Sixteen single mutations in a nanobody against a HicA-family toxin

The target is a type II toxin-antitoxin system HicA family toxin from a Deltaproteobacteria bacterium; toxins of this family typically act by cleaving RNA. The site poses a mixed chemical problem. Its loops offer an aspartate, a run of threonines, a tyrosine and glycines that present little but backbone, while nearby helices add leucine and a glutamate. A binder must therefore answer negative charge and polar groups while also covering small nonpolar patches. The starting point was a nanobody, a single antibody domain that reaches its target mainly through three loops, CDR1 to CDR3. All structures and binding effects described here are computed estimates, and only experiments could confirm them.

Target sequence: MNYTGKHLTKAALKLGYMIKEGGKHILVFDPTTGRLISIFPRGKIKKKGTLAAILKQLGVTEAELKNLI
Starting nanobody sequence: QVQLVESGGGLVQPGGSLRLSCAASGFTIDTLAYGWFRQDPGKEREFVAALRGTDDTTAYADSVKGRFTISRDNAKNTLYLQMNNPKPEDTAVYYCARALGVRLVTSPEDYAYWGQGTQVTVSS

Here is the predicted structure of the unmutated complex.
């Protein structure tokens, strides 16, 4: 399955994170601490290693991501 | 594979102490929310304590405040429940749980993943 930054944004919002758009990238913050959690592009996530890193930062598995989008 | 494994249960005397552990695998506990619940036979699961992974904000059931402490060790990816001064009414199967969200929640319906439980028995 090809995931995009829009898919990841939908999941992050359902998890309760805060989202800000910074040009070509989407930034994900913890709303309570203000700490930056993850950054990803709006478009397709091309590398498998990049997707794995983003999911780890969000605290979820790919199976959980599929259920959130 | 998301997995939560409780350990450390057993028999304890009133006024003693016991520490429960919840080893997490398949995810890291440095974000989202986590909790401890307990259940008597034939009853629904009861909230005990919860912790936010991002900042260690905690909540406790009134019946355990001042006696139980939820904590975690991110390096060991493990959640804890320190049970001080337990009472016979604390006898139950204790479960750790993971919510799919960063909000601190206290209802079992808000938790998506559960361990298998560990029995705590407080002698009378």
């Amino acid at each position: 399955m090809n995931y995009t930054g829009k898919h990841l944004t939908k999941a992050a919002l359902k998890l309760g994170y805060m989202i800000k758009e910074g040009g070509k990238h989407i930034l994900v913050f913890d709303p309570t601490t203000g700490r930056l959690i993850s950054i990803f592009p709006r478009g397709k996530i091309k590398k498998k290693g990049t997707l794995a890193a983003i999911l780890k930062q969000l605290g979820v598995t790919e199976a959980e991501l599929k259920n959130l989008i | 594979q998301v997995q939560l494994v409780e350990s450390g249960g057993g028999l304890v005397q009133p006024g003693g102490s016991l520490r429960l552990s919840c080893a997490a695998s398949g995810f890291t506990i440095d974000t989202l929310a986590y909790g401890w619940f307990r259940q008597d036979p034939g009853k629904e699961r009861e909230f005990v304590a919860a912790l936010r992974g991002t900042d260690d904000t905690t909540a406790y059931a009134d019946s355990v405040k001042g006696r139980f402490t939820i904590s975690r060790d991110n390096a060991k990816n493990t959640l804890y429940l320190q049970m001080n001064n337990p009472k016979p009414e604390d006898t139950a199967v204790y479960y750790c749980a993971r919510a799919l969200g960063v909000r601190l929640v206290t209802s079992p319906e808000d938790y998506a993943y559960w361990g298998q439980g560990t029995q705590v028995t407080v002698s009378s």

Numbering runs sequentially along each chain and does not follow an antibody scheme. In the starting model, binder Arg52 (CDR2) formed a salt bridge with target Asp30 and an H-bond to target Thr32. Binder Arg98 (CDR3) paired with target Glu64 and H-bonded to the backbone of target Gly59. Binder Val102 (CDR3) shared a backbone-backbone H-bond with target Leu15. Each step below made one mutation in the best design so far.

Step 1. The mutation was L100I, in CDR3. It ranked lower than the starting design, which was kept. Binder Leu100 had packed against target Leu15 and Glu64; Ile100 kept only a faint contact with Leu15. Elsewhere, binder Thr31 lost its H-bond to target Tyr17, while the backbone of binder Asp30 gained one to target Arg35. Leucine and isoleucine are equally nonpolar and equal in size, so the likely issue was side-chain shape.

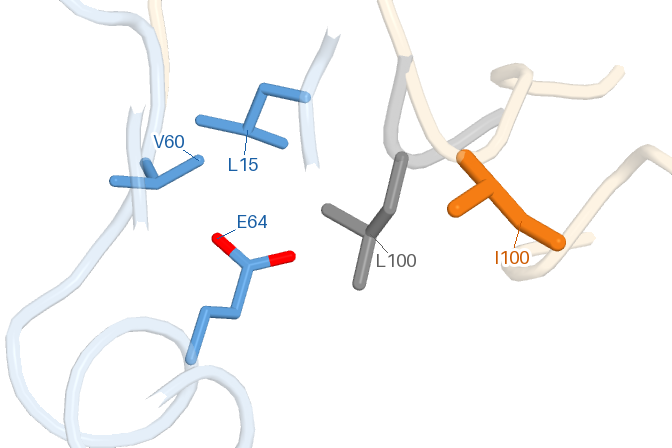
Step 1, L100I, with the old side chain in gray, the new one in orange and target residues Leu15, Val60 and Glu64 in blue. The close-ups each come from a single predicted structure, whose polar contacts are dashed; some don't hold up in repeat predictions, and the text doesn't count them.

Step 2. The mutation was R98M, in CDR3. It was computed to be strongly unfavorable, and the starting design stayed in place. Arg98 had joined a salt bridge with target Glu64 to an H-bond with the backbone of target Gly59. The model could not place Met98 reliably, so its new contacts cannot be read. Methionine is long but uncharged, and the loss of positive charge opposite a glutamate is a reasonable inference for the drop.

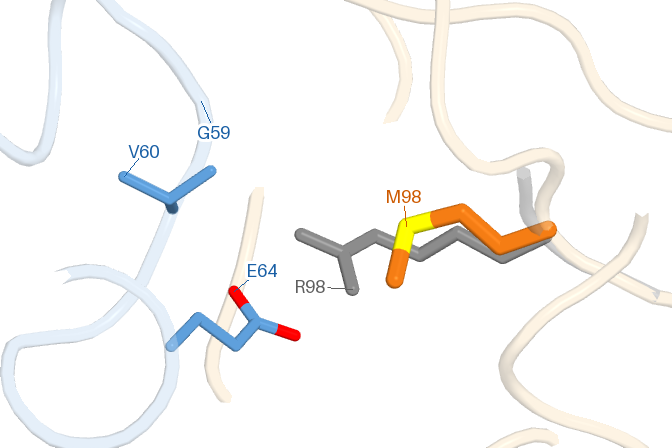
Step 2, R98M laid onto the earlier design's pose, with target residues Gly59, Val60 and Glu64.

Step 3. The mutation was Y113F, near the end of CDR3. Predicted binding was greatly reduced, and the starting design was retained. Tyr113 had both H-bonded to and packed against target Glu64, whereas Phe113 held no lasting contact with the target. Binder Thr31 also lost its H-bond to target Tyr17, although binder Leu32 now packed on target Gly59. The two side chains differ by a single hydroxyl, which suggests that this polar group helped hold the ring beside the glutamate.

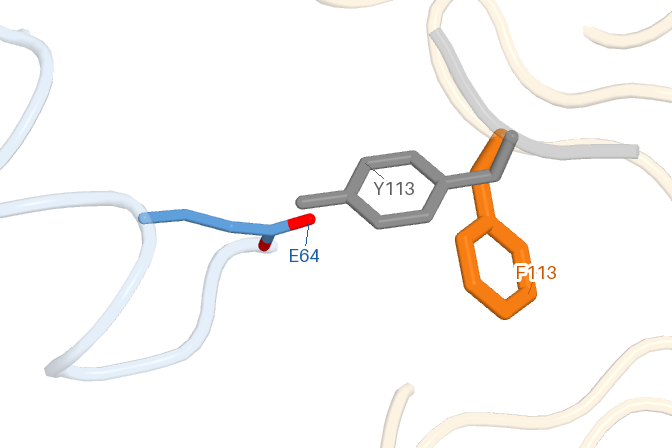
Step 3, Y113F, with target residue Glu64.

Step 4. The mutation was L100P, at the CDR3 position already visited in step 1. It ranked lower, leaving the starting design as the best. Once more the packing of Leu100 on target Leu15 and Glu64 shrank to a slight touch on Leu15. Binder Leu32 gained packing on target Gly59, which did not make up the difference. Proline is smaller than leucine and more rigid, so it probably covered less of this surface.

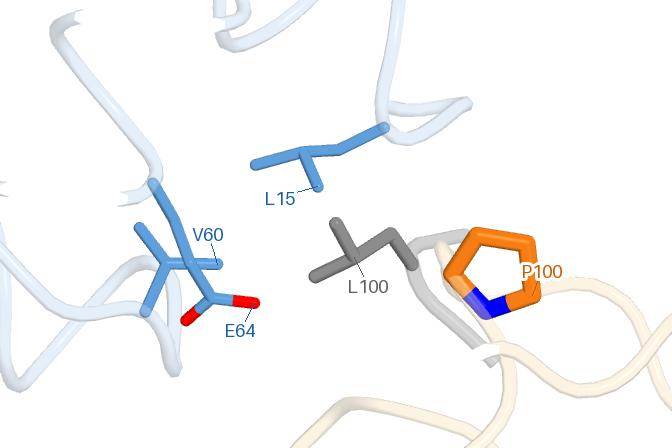
Step 4, L100P, with target residues Leu15, Val60 and Glu64.

Step 5. The mutation was V102M, in CDR3. It ranked far lower than the starting design, which remained the reference. Val102 had packed on target Gly16 and Tyr17 while its backbone paired with that of target Leu15. No trustworthy position emerged for Met102, so the model does not show which of these contacts survived. Methionine is longer and more flexible than valine, and a poor fit in this spot is a tentative explanation.

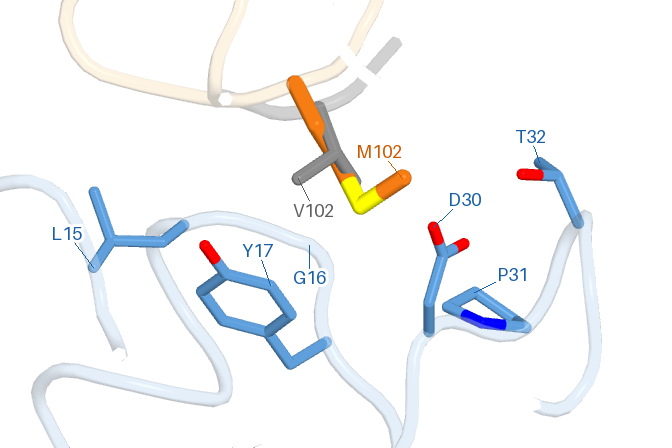
Step 5, V102M, with target residues Leu15, Gly16, Tyr17, Asp30, Pro31 and Thr32.

Step 6. The mutation was T54L, in CDR2. It ranked higher than the starting design and became the best design so far. Thr54 had H-bonded to target Asp30 and packed against it. Leu54 gave up that side-chain H-bond but kept the packing, and its backbone formed an H-bond to target Arg35. Replacing a polar side chain beside an aspartate with a nonpolar one is not an obvious gain; the larger side chain may simply have filled the space better.

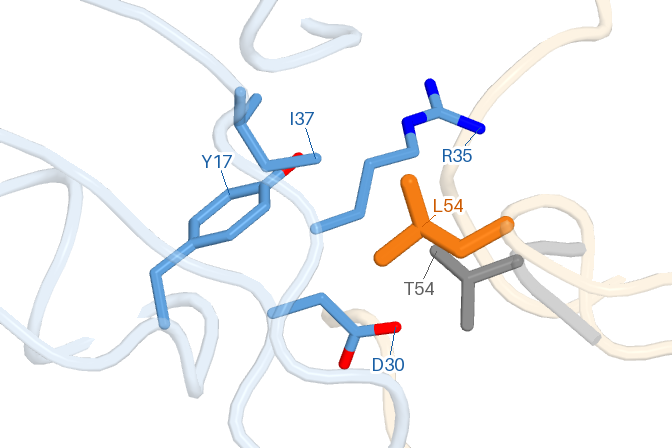
Step 6, T54L, with target residues Tyr17, Asp30, Arg35 and Ile37.

Step 7. The mutation was A112H, in CDR3 next to Tyr113. It was computed to be favorable, and it was carried forward together with Leu54. Neither Ala112 nor His112 made a lasting contact with the target, and no other contact changed. The contacts therefore do not explain the improvement. An effect within the nanobody's own loop is possible, but nothing in the model's contacts tests that idea.

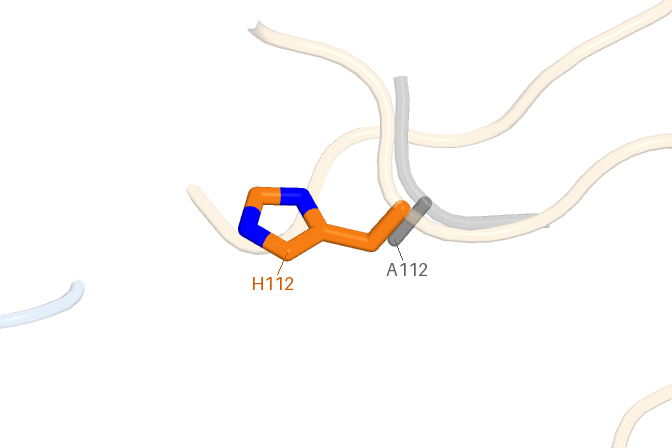
Step 7, A112H, where no target residue is close enough to be drawn.

Step 8. The mutation was V102M again, this time in the design carrying Leu54 and His112. Predicted binding was again greatly reduced, and the best design so far did not change. Here the model did place Met102: it kept the backbone pairing with target Leu15 and the packing on Gly16 and Tyr17, and it reached target Asp30 and Pro31 as well. Binder Leu54 also gained packing on target Ile37. Against this, binder Arg52 lost its H-bond to target Thr32, and binder Asp55 lost its packing on target Thr33. The longer side chain may have been accommodated at the expense of CDR2, though the contacts alone do not settle the matter.

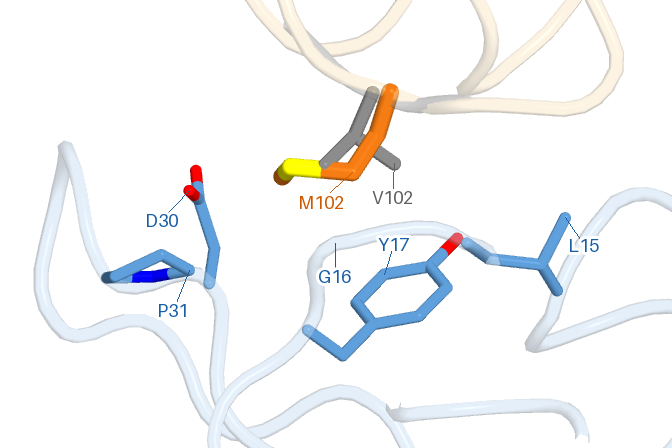
Step 8, V102M in the later design, with target residues Leu15, Gly16, Tyr17, Asp30 and Pro31.

Step 9. The mutation was L32Y, in CDR1. It ranked far lower, and the best design so far was kept. Leu32 had packed on target Gly59, a residue with no side chain of its own to offer. The model gave no dependable placement for Tyr32, so its contacts remain unknown. Tyrosine is bulkier than leucine and carries a polar hydroxyl, and either feature could have suited this spot poorly.

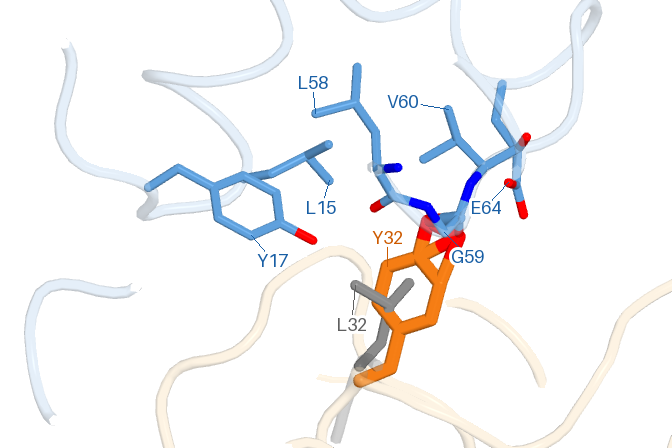
Step 9, L32Y, with target residues Leu15, Tyr17, Leu58, Gly59, Val60 and Glu64.

Step 10. The mutation was V102S, in CDR3. It was computed to be strongly unfavorable, so Val102 stayed. Val102 had supplied nonpolar packing on target Gly16 and Tyr17 in addition to its backbone pairing with target Leu15. The position of Ser102 was too uncertain to show what replaced them. Serine is smaller and polar, and the loss of nonpolar surface is the likeliest simple reason.

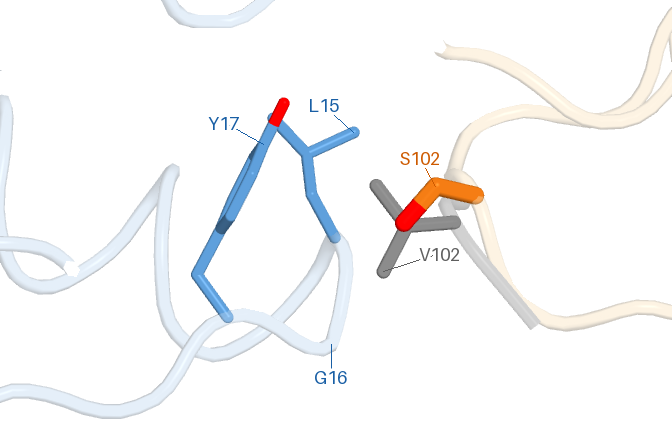
Step 10, V102S laid onto the earlier design's pose, with target residues Leu15, Gly16 and Tyr17.

Step 11. The mutation was R98Y, in CDR3. Predicted binding was greatly reduced, and Arg98 was retained. Tyr98 still H-bonded to target Glu64, but the salt bridge was gone, as was the H-bond to the backbone of target Gly59. Binder Tyr113 also lost both its H-bond to Glu64 and its packing there. As with methionine in step 2, the new side chain lacked a positive charge, which an H-bond alone apparently could not replace.

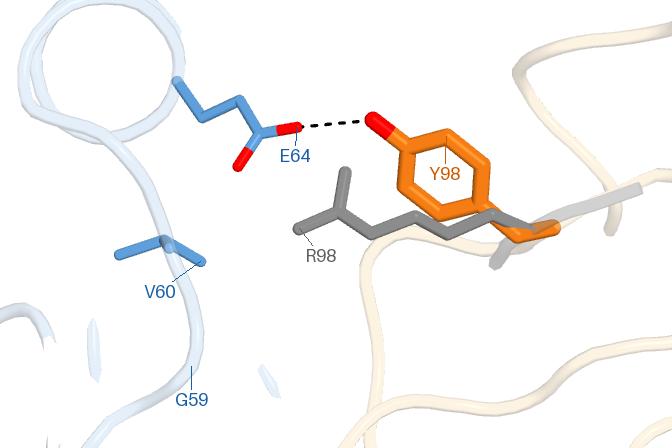
Step 11, R98Y, with target residues Gly59, Val60 and Glu64.

Step 12. The mutation was R52G, in CDR2. It ranked far lower, and the best design so far stood. Arg52 had formed a salt bridge with target Asp30, and it had H-bonded to and packed on target Thr32. Gly52 could not be modelled with confidence, but glycine has no side chain with which to make any of these contacts. Losing the charge opposite Asp30 probably accounts for much of the fall.

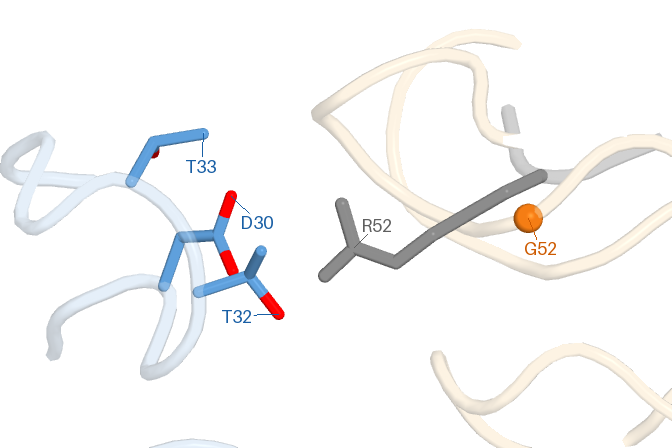
Step 12, R52G, with target residues Asp30, Thr32 and Thr33.

Step 13. The mutation was L54F, in CDR2. It was computed to be strongly unfavorable, and Leu54 was kept. Leu54 had packed on target Asp30. Phe54 packed on Asp30 too, and also on target Thr33, Arg35 and Ile37, while binder Val102 gained packing on target Pro31. The one recorded loss was the H-bond from binder Arg52 to target Thr32. The bulky ring may have disturbed its neighbor, but that single loss does not fully explain so large a drop.

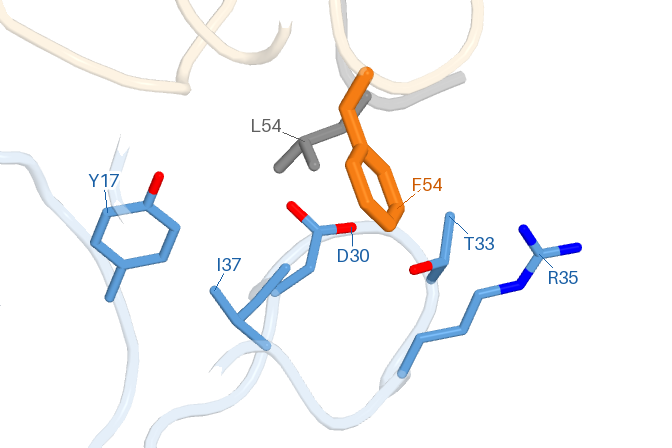
Step 13, L54F, with target residues Tyr17, Asp30, Thr33, Arg35 and Ile37.

Step 14. The mutation was L32A, in CDR1. It ranked lower, and Leu32 remained. Its packing on target Gly59 dwindled to a marginal touch, and the whole pose shifted. Binder Asp30 gained a salt bridge with target Lys56, and binder Thr31 gained an H-bond to that residue's backbone. In exchange, Thr31 lost its H-bonds to target Tyr17 and to the backbone of target Leu58, and binder Arg52 lost its salt bridge with target Asp30. Alanine's smaller nonpolar surface may have been too little to hold the original arrangement.

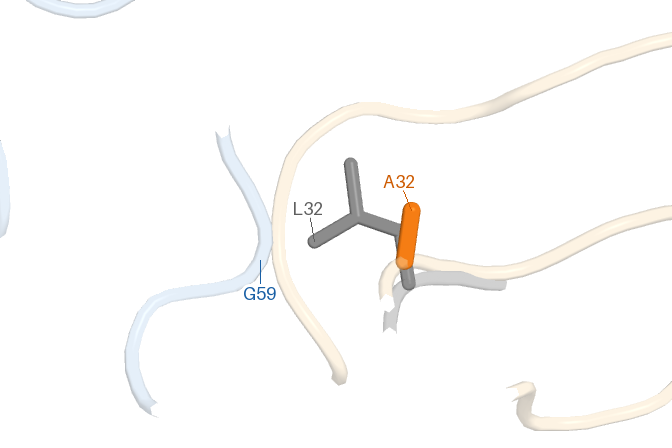
Step 14, L32A, the old binder laid onto the new pose, with target residue Gly59.

Step 15. The mutation was V102I, in CDR3. Predicted binding was improved, and Ile102 joined Leu54 and His112 in the best design so far. The listed contacts were the same before and after: backbone pairing with target Leu15 and packing on target Gly16 and Tyr17. Isoleucine adds a little nonpolar bulk to valine while keeping its branched shape, so slightly fuller packing is a plausible reason, though the contact list does not demonstrate it.

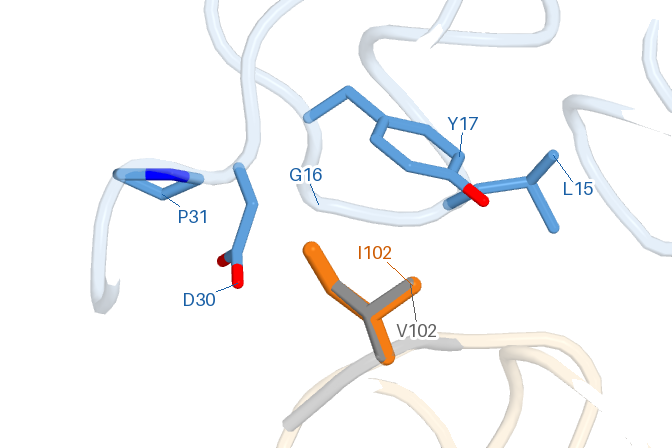
Step 15, V102I, with target residues Leu15, Gly16, Tyr17, Asp30 and Pro31.

Step 16. The mutation was L54F once more, now alongside Ile102. It ranked far lower, and the best design so far was unchanged. Phe54 repeated its earlier pattern, packing on target Asp30, Thr33, Arg35 and Ile37, while binder Arg52 again lost its H-bond to target Thr32. Ile102 gained packing on target Pro31, as Val102 had done. The extra bulk again seems the likeliest problem, since added contacts did not bring a better prediction in either setting.

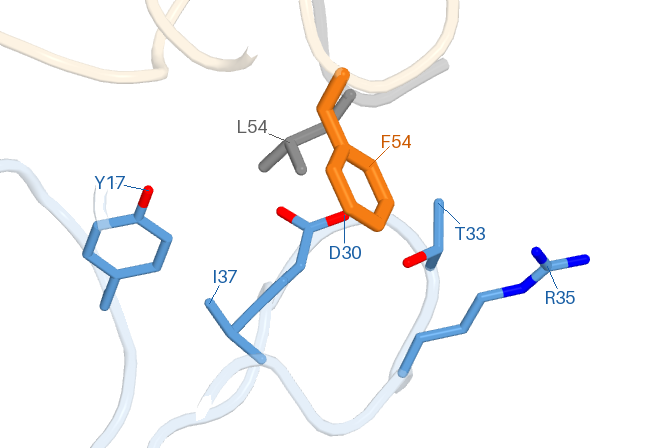
Step 16, L54F beside Ile102, with target residues Tyr17, Asp30, Thr33, Arg35 and Ile37.

The overall best was the design from step 15, which carries T54L/A112H/V102I and ranked far higher than the starting nanobody.

Final nanobody sequence: QVQLVESGGGLVQPGGSLRLSCAASGFTIDTLAYGWFRQDPGKEREFVAALRGLDDTTAYADSVKGRFTISRDNAKNTLYLQMNNPKPEDTAVYYCARALGIRLVTSPEDYHYWGQGTQVTVSS

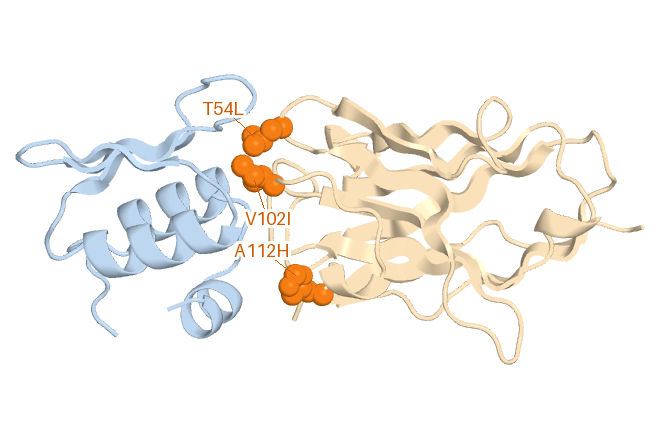
The whole final complex, with the target in pale blue, the binder in pale orange and the side chains that differ from the start as orange spheres.

The predictions favor a binder that meets this target's two acidic residues with positive charge. Arg98 faces target Glu64, and both uncharged replacements ranked far lower. Arg52 faces target Asp30, though only glycine was tried there, so a lysine remains untested. Tyr113 should keep its hydroxyl beside Glu64.

Between these polar anchors, the predictions favor nonpolar side chains of a fitting size and shape. Position 102 favored isoleucine over valine, while serine and methionine did poorly. Leucine was preferred at position 100 over isoleucine and proline, and at position 32 over alanine and tyrosine. At position 54, leucine ranked above both threonine and phenylalanine. Histidine at position 112 was favorable for reasons the contacts do not reveal, so it offers no general rule.

The changes to avoid are those that remove charge opposite Glu64 or Asp30, and those that force bulk into CDR2 at position 54. More contacts did not guarantee a better prediction: phenylalanine at 54 and methionine at 102 both reached more of the target, yet ranked far lower.